Design review of a nanobody against a Campylobacter sputorum GGDEF domain-containing protein

Target sequence: MRGGGVLSIIILDADNFKCVNDEFGHNVGDNVLIALSNVLKENIRTDDIICRIGGDEFLIICPYTNKSGALKLAKHLLKAINSIKIILGKRNSKKIYWQGSASLGVASSEDNAKSFQDLIKIADIKMYKAKNSGRNCVR

Starting nanobody (VHH) sequence: QVQLQESGGGLVQAGGSLRLSCKASGIISSNTIMTWYRQAPGKERELVALIAGERSRFTVDSVKGRFTISRDNVQNTVYLEMNNLKPEDTAVYYCNAFAIGTAKFYWGQGTQVTVSS

This is the structural model for those sequences.
Amino acid sequence: MRGGGVLSIIILDADNFKCVNDEFGHNVGDNVLIALSNVLKENIRTDDIICRIGGDEFLIICPYTNKSGALKLAKHLLKAINSIKIILGKRNSKKIYWQGSASLGVASSEDNAKSFQDLIKIADIKMYKAKNSGRNCVR
Amino acid sequence: QVQLQESGGGLVQAGGSLRLSCKASGIISSNTIMTWYRQAPGKERELVALIAGERSRFTVDSVKGRFTISRDNVQNTVYLEMNNLKPEDTAVYYCNAFAIGTAKFYWGQGTQVTVSS
């Protein structure tokens, strides 16, 4: 029987994904999303849940995980994402790659989040700050 | 689009048990995050329990070991099993759905739980 505790979430956005679709087409963009989804699935715990919430946005729900644990997971996920390299196409006979990169925001019920909606809002704000801080980071 | 109907509330003596149900009129999938909230008289609505996917569950400290959330995707229903009820559990209990694909929240109308001393 499960008791109470801390709930944390991670929202992440693939860096520069719109450019991939615009320049190389949606089929190539889908390959990026598949690779990203697979890496996330391989690097979360059994009780964690990954959900795609937008075109290039993912939500990770981390039950019974405090803020420190969720930050550690988010940093681990970013390292795993940084290992992704997807061929996008060719330009002037040279292969062009997407080097895995994402902006992640973390929220925890420890941070005055009283509802799941609050967690989403806080994590989204943090993810946006990561994008504005130069991308490829966790906030 | 998604309509939620809570049931199973009522009057129960302290130490008793109830099972709340939340039936959805739309499709609830493993991609829908279901939550129970409660609101006691004069207090703000507070999170009680969450289920994501088929088995990822969370309950808050105040109900630890006493409440269990579950779902039945065939019946399109989410449950809150409430055991060892205390007077402080008296509240209107609300079901909430977060539809991941549309990022929208849906609320039920609530069901009253009253725990007498």

The site was a largely hydrophobic patch formed by target strand residues L7, I49, C51 and I61 and helix residue F116, bordered by Q117 and by loops carrying G5, D47 and Y64. The starting binder, which was the first working design, covered it with all three CDRs and some framework. All structures here were predicted, and every effect on binding was computed from them rather than measured. Numbering runs sequentially along each chain and follows no antibody scheme.

Trial 1 assessed S56A with F98L, and the predicted verdict was strongly detrimental. In CDR2, S56 had hydrogen-bonded to the backbone of target D47 and rested against I49, while F98 in CDR3 had met target F116. The variant could not be placed reliably. Losing a hydroxyl or an aromatic ring could each have mattered, but their effects were not separated.

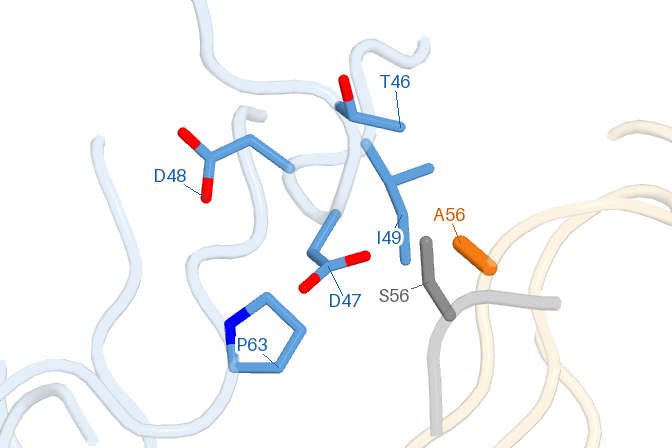
S56A beside target D47, I49 and P63, with the old side chain gray, the new one orange and target residues blue. The close-ups each come from a single predicted structure, whose polar contacts are dashed; some don't hold up in repeat predictions, and the text doesn't count them.

Following F58L in trial 2, the binder was predicted to bind far less tightly than the working design. F58 in CDR2 had lain against target G5, V6, L7 and Y64, and with leucine no dependable binding mode emerged. Leucine is also hydrophobic, so the broad, flat face of the ring was probably what this surface required.

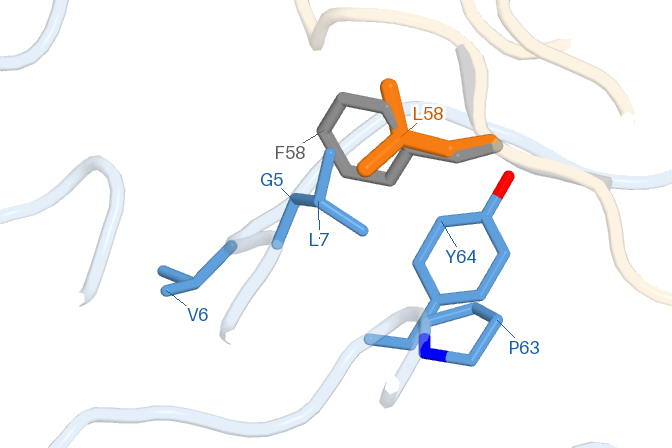
F58L laid onto the earlier design's pose, near target G5, V6, L7 and Y64.

Trial 3 modeled A52S, which appeared to impair binding severely. Both alanine and serine at this CDR2 position touched target I49, so the contacts did not explain the drop. One possibility is that a hydroxyl paid a cost for leaving water to sit against a nonpolar side chain.

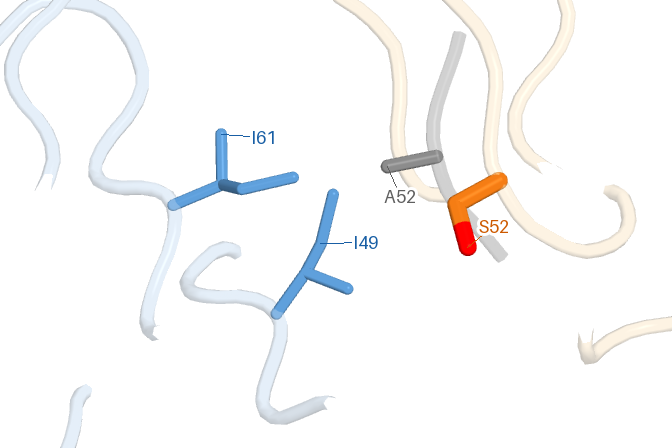
A52S beside target I49 and I61.

When F58P was introduced in trial 4, predicted binding weakened sharply. The ring that had covered target G5 through L7 and Y64 was gone, and no reliable complex was obtained. Proline also restricts the backbone, though the leucine result suggested that losing the ring was damaging enough.

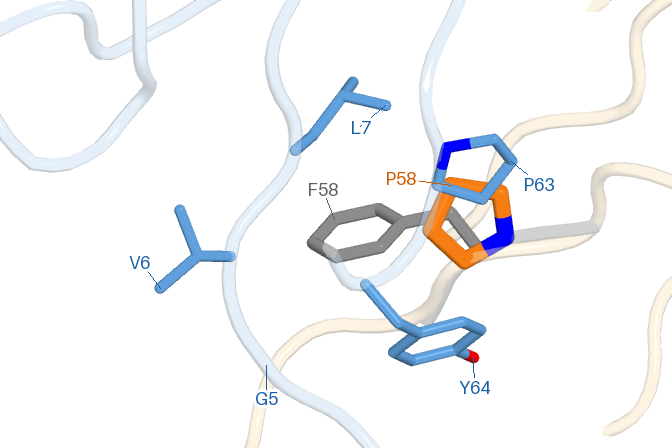
F58P laid onto the earlier design's pose, near target G5, V6, L7 and Y64.

The entry for trial 5 was F58W, and the computed verdict was an improved binder. Tryptophan kept the contacts with target G5, V6, L7 and Y64, reached P63 and hydrogen-bonded to the G5 backbone. Its larger ring and NH donor plausibly suited a surface that mixed nonpolar groups with exposed backbone. Although binder A52 lost its contact with target I49, this variant became the working design.

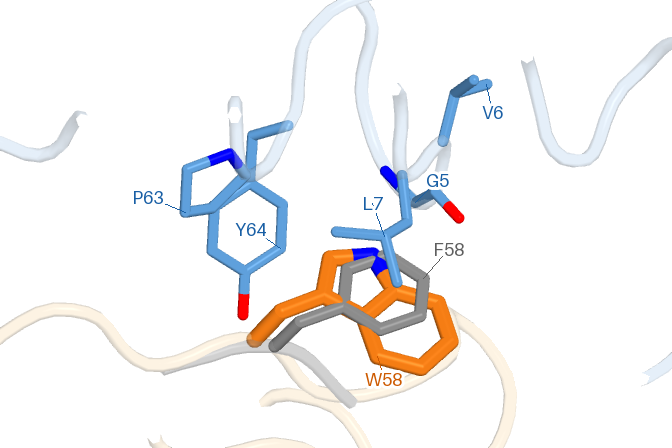
F58W among target G5, V6, L7, P63 and Y64.

In trial 6, the form carrying L50E and N96G performed far worse in prediction than the working design. L50 in CDR2 had leaned on target F116, whereas N96 in CDR3 had only grazed target Q117. The variant had no trustworthy placement. A carboxylate beside a phenyl ring may have been costly, or glycine may have loosened the base of CDR3, but neither mutation was tested alone.

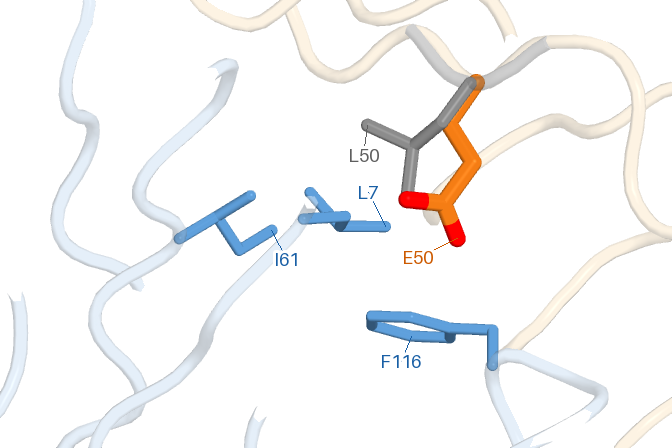
L50E laid onto the earlier design's pose, near target L7, I61 and F116.

Trial 7 assessed I33V, and the predicted effect was inconsequential. Valine, one carbon smaller, preserved this CDR1 residue's contacts with target I61 and F116, suggesting that either branched side chain could fill the space. The working design kept I33.

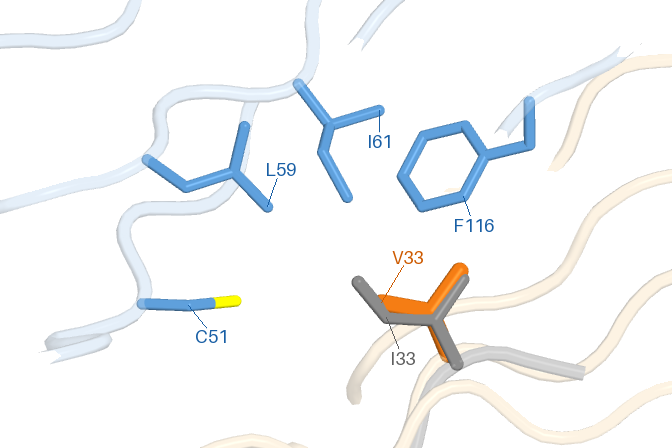
I33V near target C51, L59, I61 and F116.

Following F98Q in trial 8, the binder was expected to hold the target less tightly. In the working design F98 sat against target F116 and I120, and glutamine exchanged that packing for a hydrogen bond to Q117. The polar contact apparently did not repay the loss of hydrophobic cover on the helix.

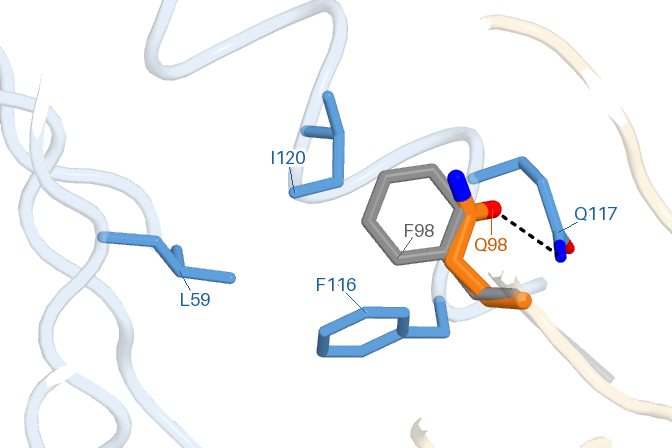
F98Q beside target F116, Q117 and I120.

Trial 9 modeled L50F, which appeared to impair binding. Phenylalanine retained target F116 and reached L7, while binder L47 gained contacts with target K114 and F116, including a backbone hydrogen bond to K114. However, binder E44 lost its salt bridge to target K114, W58 lost target V6, and T59 lost a hydrogen bond to target Y64. The bulkier residue seemed to shift the surrounding interface at a net cost.

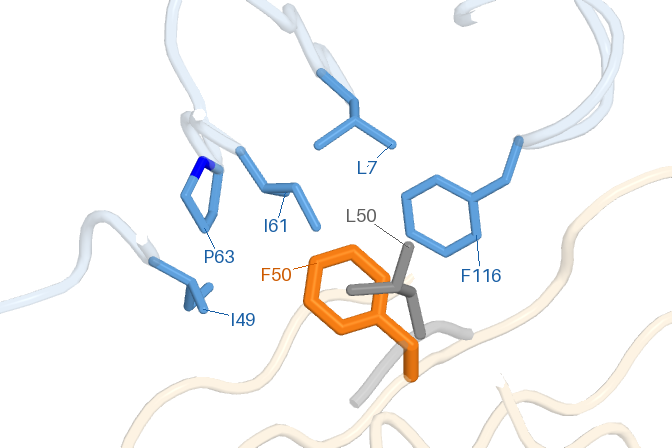
L50F near target L7, I61 and F116.

When G53D was introduced in trial 10, predicted binding stayed about the same. This CDR2 glycine had only brushed target I49. Aspartate settled against it, and binder A52 regained its own contact there. The carboxylate found no polar partner, which may be why the added contact brought no benefit, and G53 was retained.

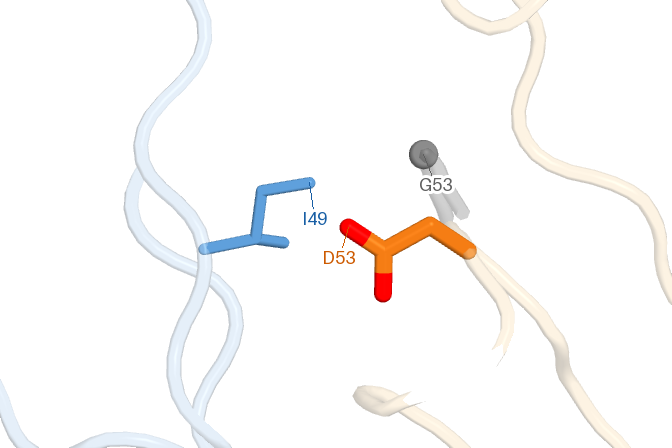
G53D beside target I49.

The entry for trial 11 was F105M, and the computed verdict was an impaired binder. Methionine at this CDR3 position touched target Q117, as phenylalanine had. Binder A52 regained target I49, but F98 lost target I120. In this design the rigid ring may have supported nearby packing better than a flexible chain could.

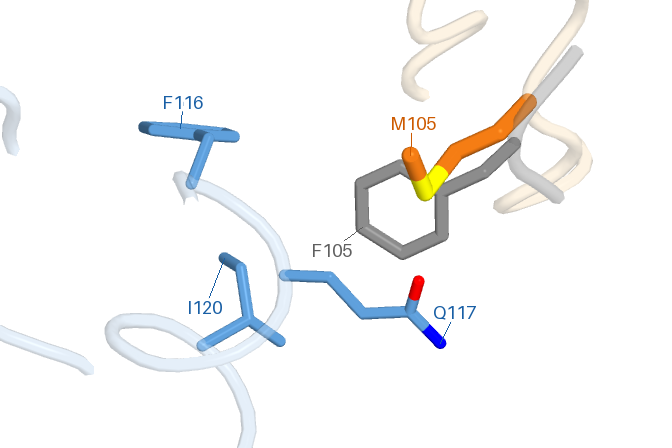
F105M near target F116, Q117 and I120.

In trial 12, the F105I form was predicted to perform worse against the target than the working design. Isoleucine also maintained contact with target Q117, while elsewhere binder W58 lost target V6. The local contacts offered no clear cause, but together with methionine the result suggested that hydrophobicity alone did not replace phenylalanine in this background.

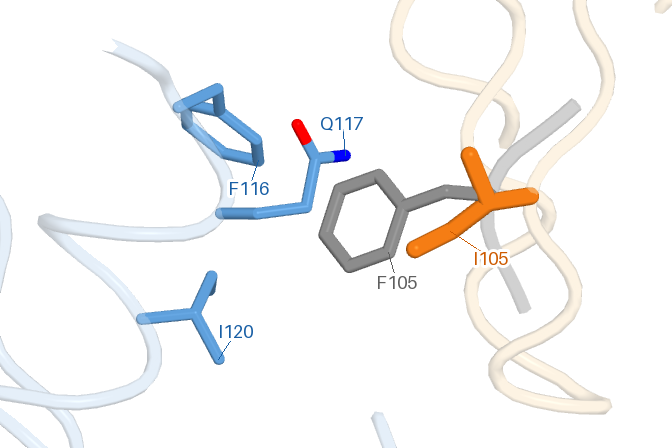
F105I near target F116, Q117 and I120.

Trial 13 assessed L50G with I100F, and the predicted verdict was strongly detrimental. The binder adopted a different pose. Position 50, formerly against target F116, made no consistent contact, and position 100 in CDR3 left target C51 and I53 for K114, S115, F116 and L119. Those new contacts belonged to a rearranged complex and were no sign of a better fit at the original site.

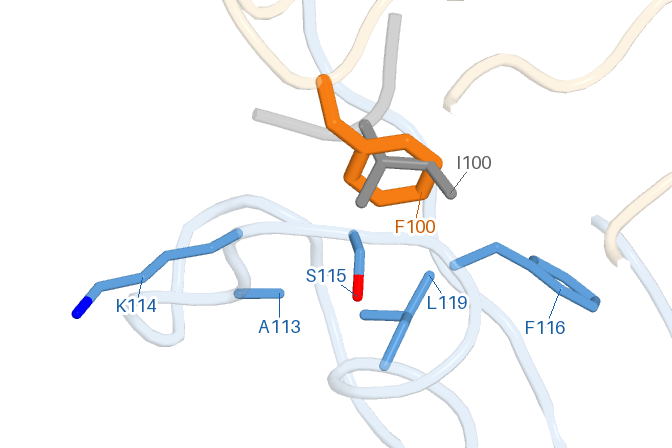
I100F with the old binder laid onto the new pose, near target K114, S115, F116 and L119.

Following I100F alone in trial 14, the binder was predicted to bind less tightly. Isoleucine had touched target C51 and I53, whereas phenylalanine kept only C51, perhaps because the ring fitted the space poorly. The drop was smaller than in trial 13, which implied that removing the L50 side chain had added to the damage there.

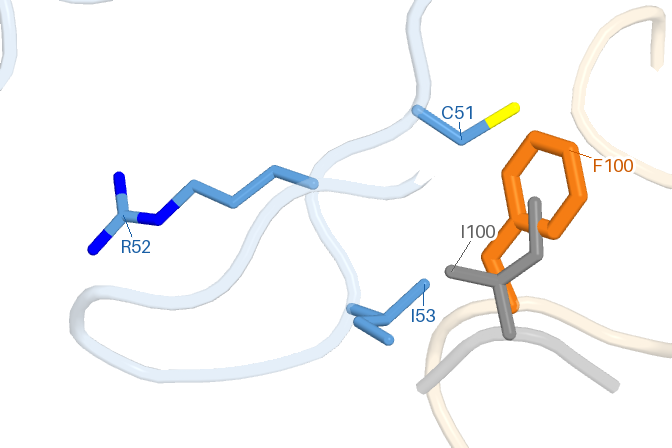
I100F beside target C51, R52 and I53.

Trial 15 modeled A103R, which appeared to enhance binding. Alanine at this CDR3 position had made no lasting contact. Arginine lay along target I53 and formed salt bridges with E57 and D124. Its long chain seemed well suited to crossing a nonpolar surface and delivering a positive charge to the acidic residues beyond. A103R joined F58W in the working design.

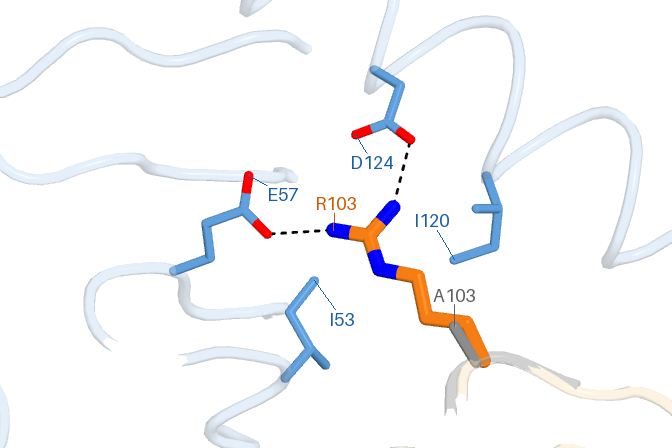
A103R near target I53, E57, I120 and D124.

When S56T and I100P were introduced together in trial 16, predicted binding improved. Threonine preserved serine's hydrogen bond to the target D47 backbone and its contact with I49, and added packing against D47, I61 and P63. Proline kept target C51 but gave up I53, which binder R103 still covered. Binder L50 also reached target I61, and A52 returned to target I49. The added methyl may have filled a gap and proline may have steadied CDR3, but neither could be credited separately. Both entered the working design.

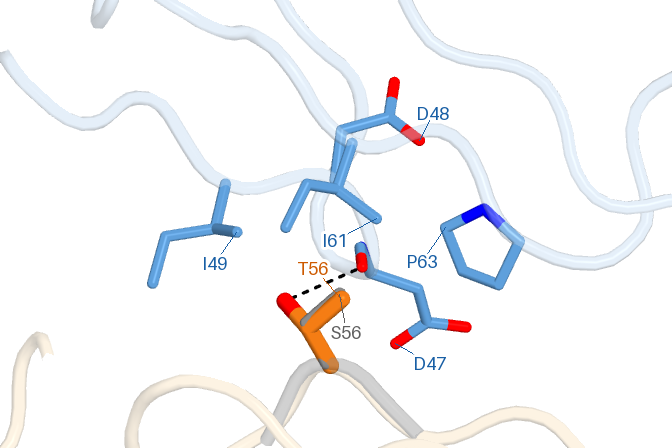
S56T among target D47, I49, I61 and P63.

The entry for trial 17 was N31P with F105Q, and the computed verdict was an equivalent binder. N31 in CDR1 had scarcely reached target C51, and proline made no persistent contact. F105 by now touched target F116 as well as Q117, while glutamine kept only Q117. Binder K64 moved from target Y64 to M1. The contacts did not explain why replacing F105 was tolerated here, though the changed background or the accompanying mutation might have compensated. Neither mutation was kept.

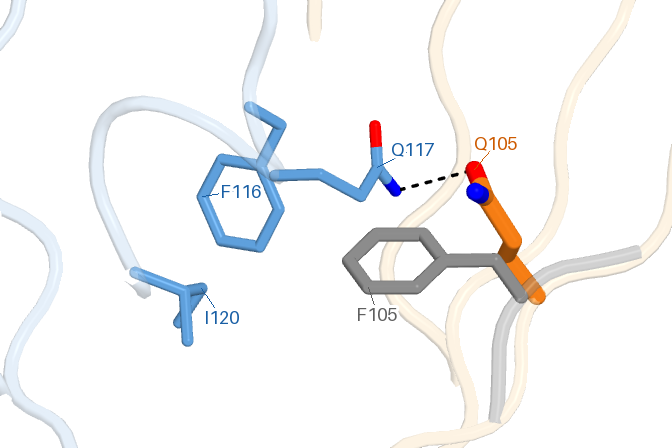
F105Q near target F116, Q117 and I120.

In trial 18, the form carrying R103K and F105L performed on a par with the working design in prediction. Lysine retained target I53 and the salt bridge to E57 but lost the one to D124. Leucine kept target Q117 without F116, and binder L50 lost target I61. This suggested that a long cationic side chain reaching E57 could suffice, although the paired mutations might have offset each other. The working design was unchanged.

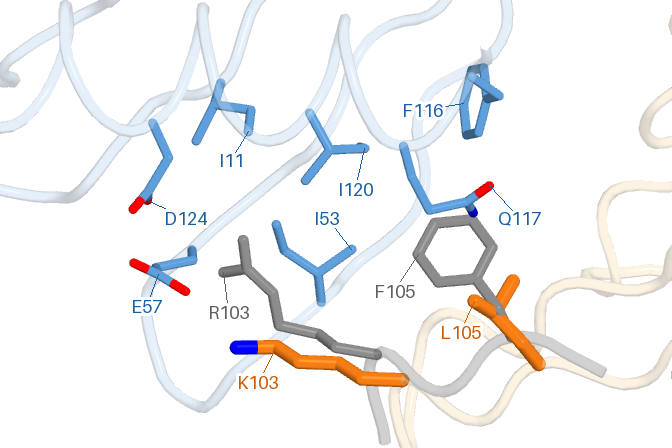
R103K and F105L near target I53, E57, F116, Q117 and D124.

The best design overall came from trial 16 and carried S56T, F58W, I100P and A103R. It had a confidently modeled interface and was predicted to bind far better than the starting nanobody.

Its sequence: QVQLQESGGGLVQAGGSLRLSCKASGIISSNTIMTWYRQAPGKERELVALIAGERTRWTVDSVKGRFTISRDNVQNTVYLEMNNLKPEDTAVYYCNAFAPGTRKFYWGQGTQVTVSS

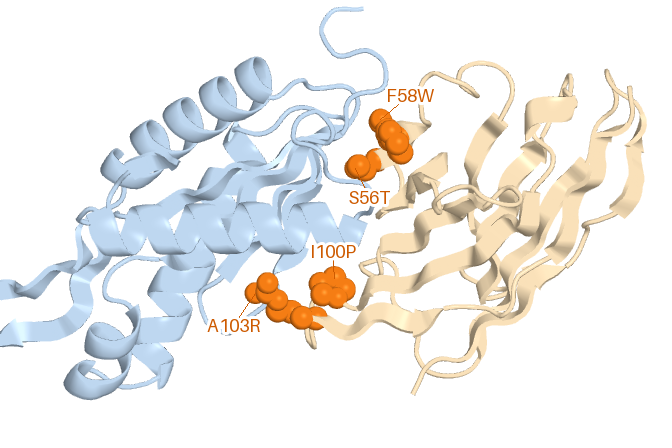
The whole final complex, with the target pale blue, the binder pale orange and side chains that differ from the start as orange spheres.

The predictions favored a closely fitted hydrophobic center over target I49, I61, F116 and I120. On the binder this meant isoleucine or valine at 33, leucine at 50, alanine at 52 and phenylalanine at 98. Beside that center they favored an aromatic residue at 58, preferably tryptophan, which could both cover target P63 and Y64 and bond to the G5 backbone. They also favored a long positive side chain at 103, directed across target I53 toward E57 and D124, with arginine the best supported. Threonine at 56 and proline at 100 were favored as a pair. Binder Y37, T59 and D61 supplied hydrogen bonds to target F116, Y64 and G5 respectively, but were never varied.

The predictions argued against polar replacements at binder positions 52 and 98, loss of the ring at 58, phenylalanine at 50 or 100, and removal of the side chain at 50. Phenylalanine remained the safest choice at 105, since single replacements lowered predicted binding and others were tolerated only in paired changes to a later design. Overall, they favored keeping the nonpolar center intact and adding hydrogen bonds or charge where the target offered a partner at its edge.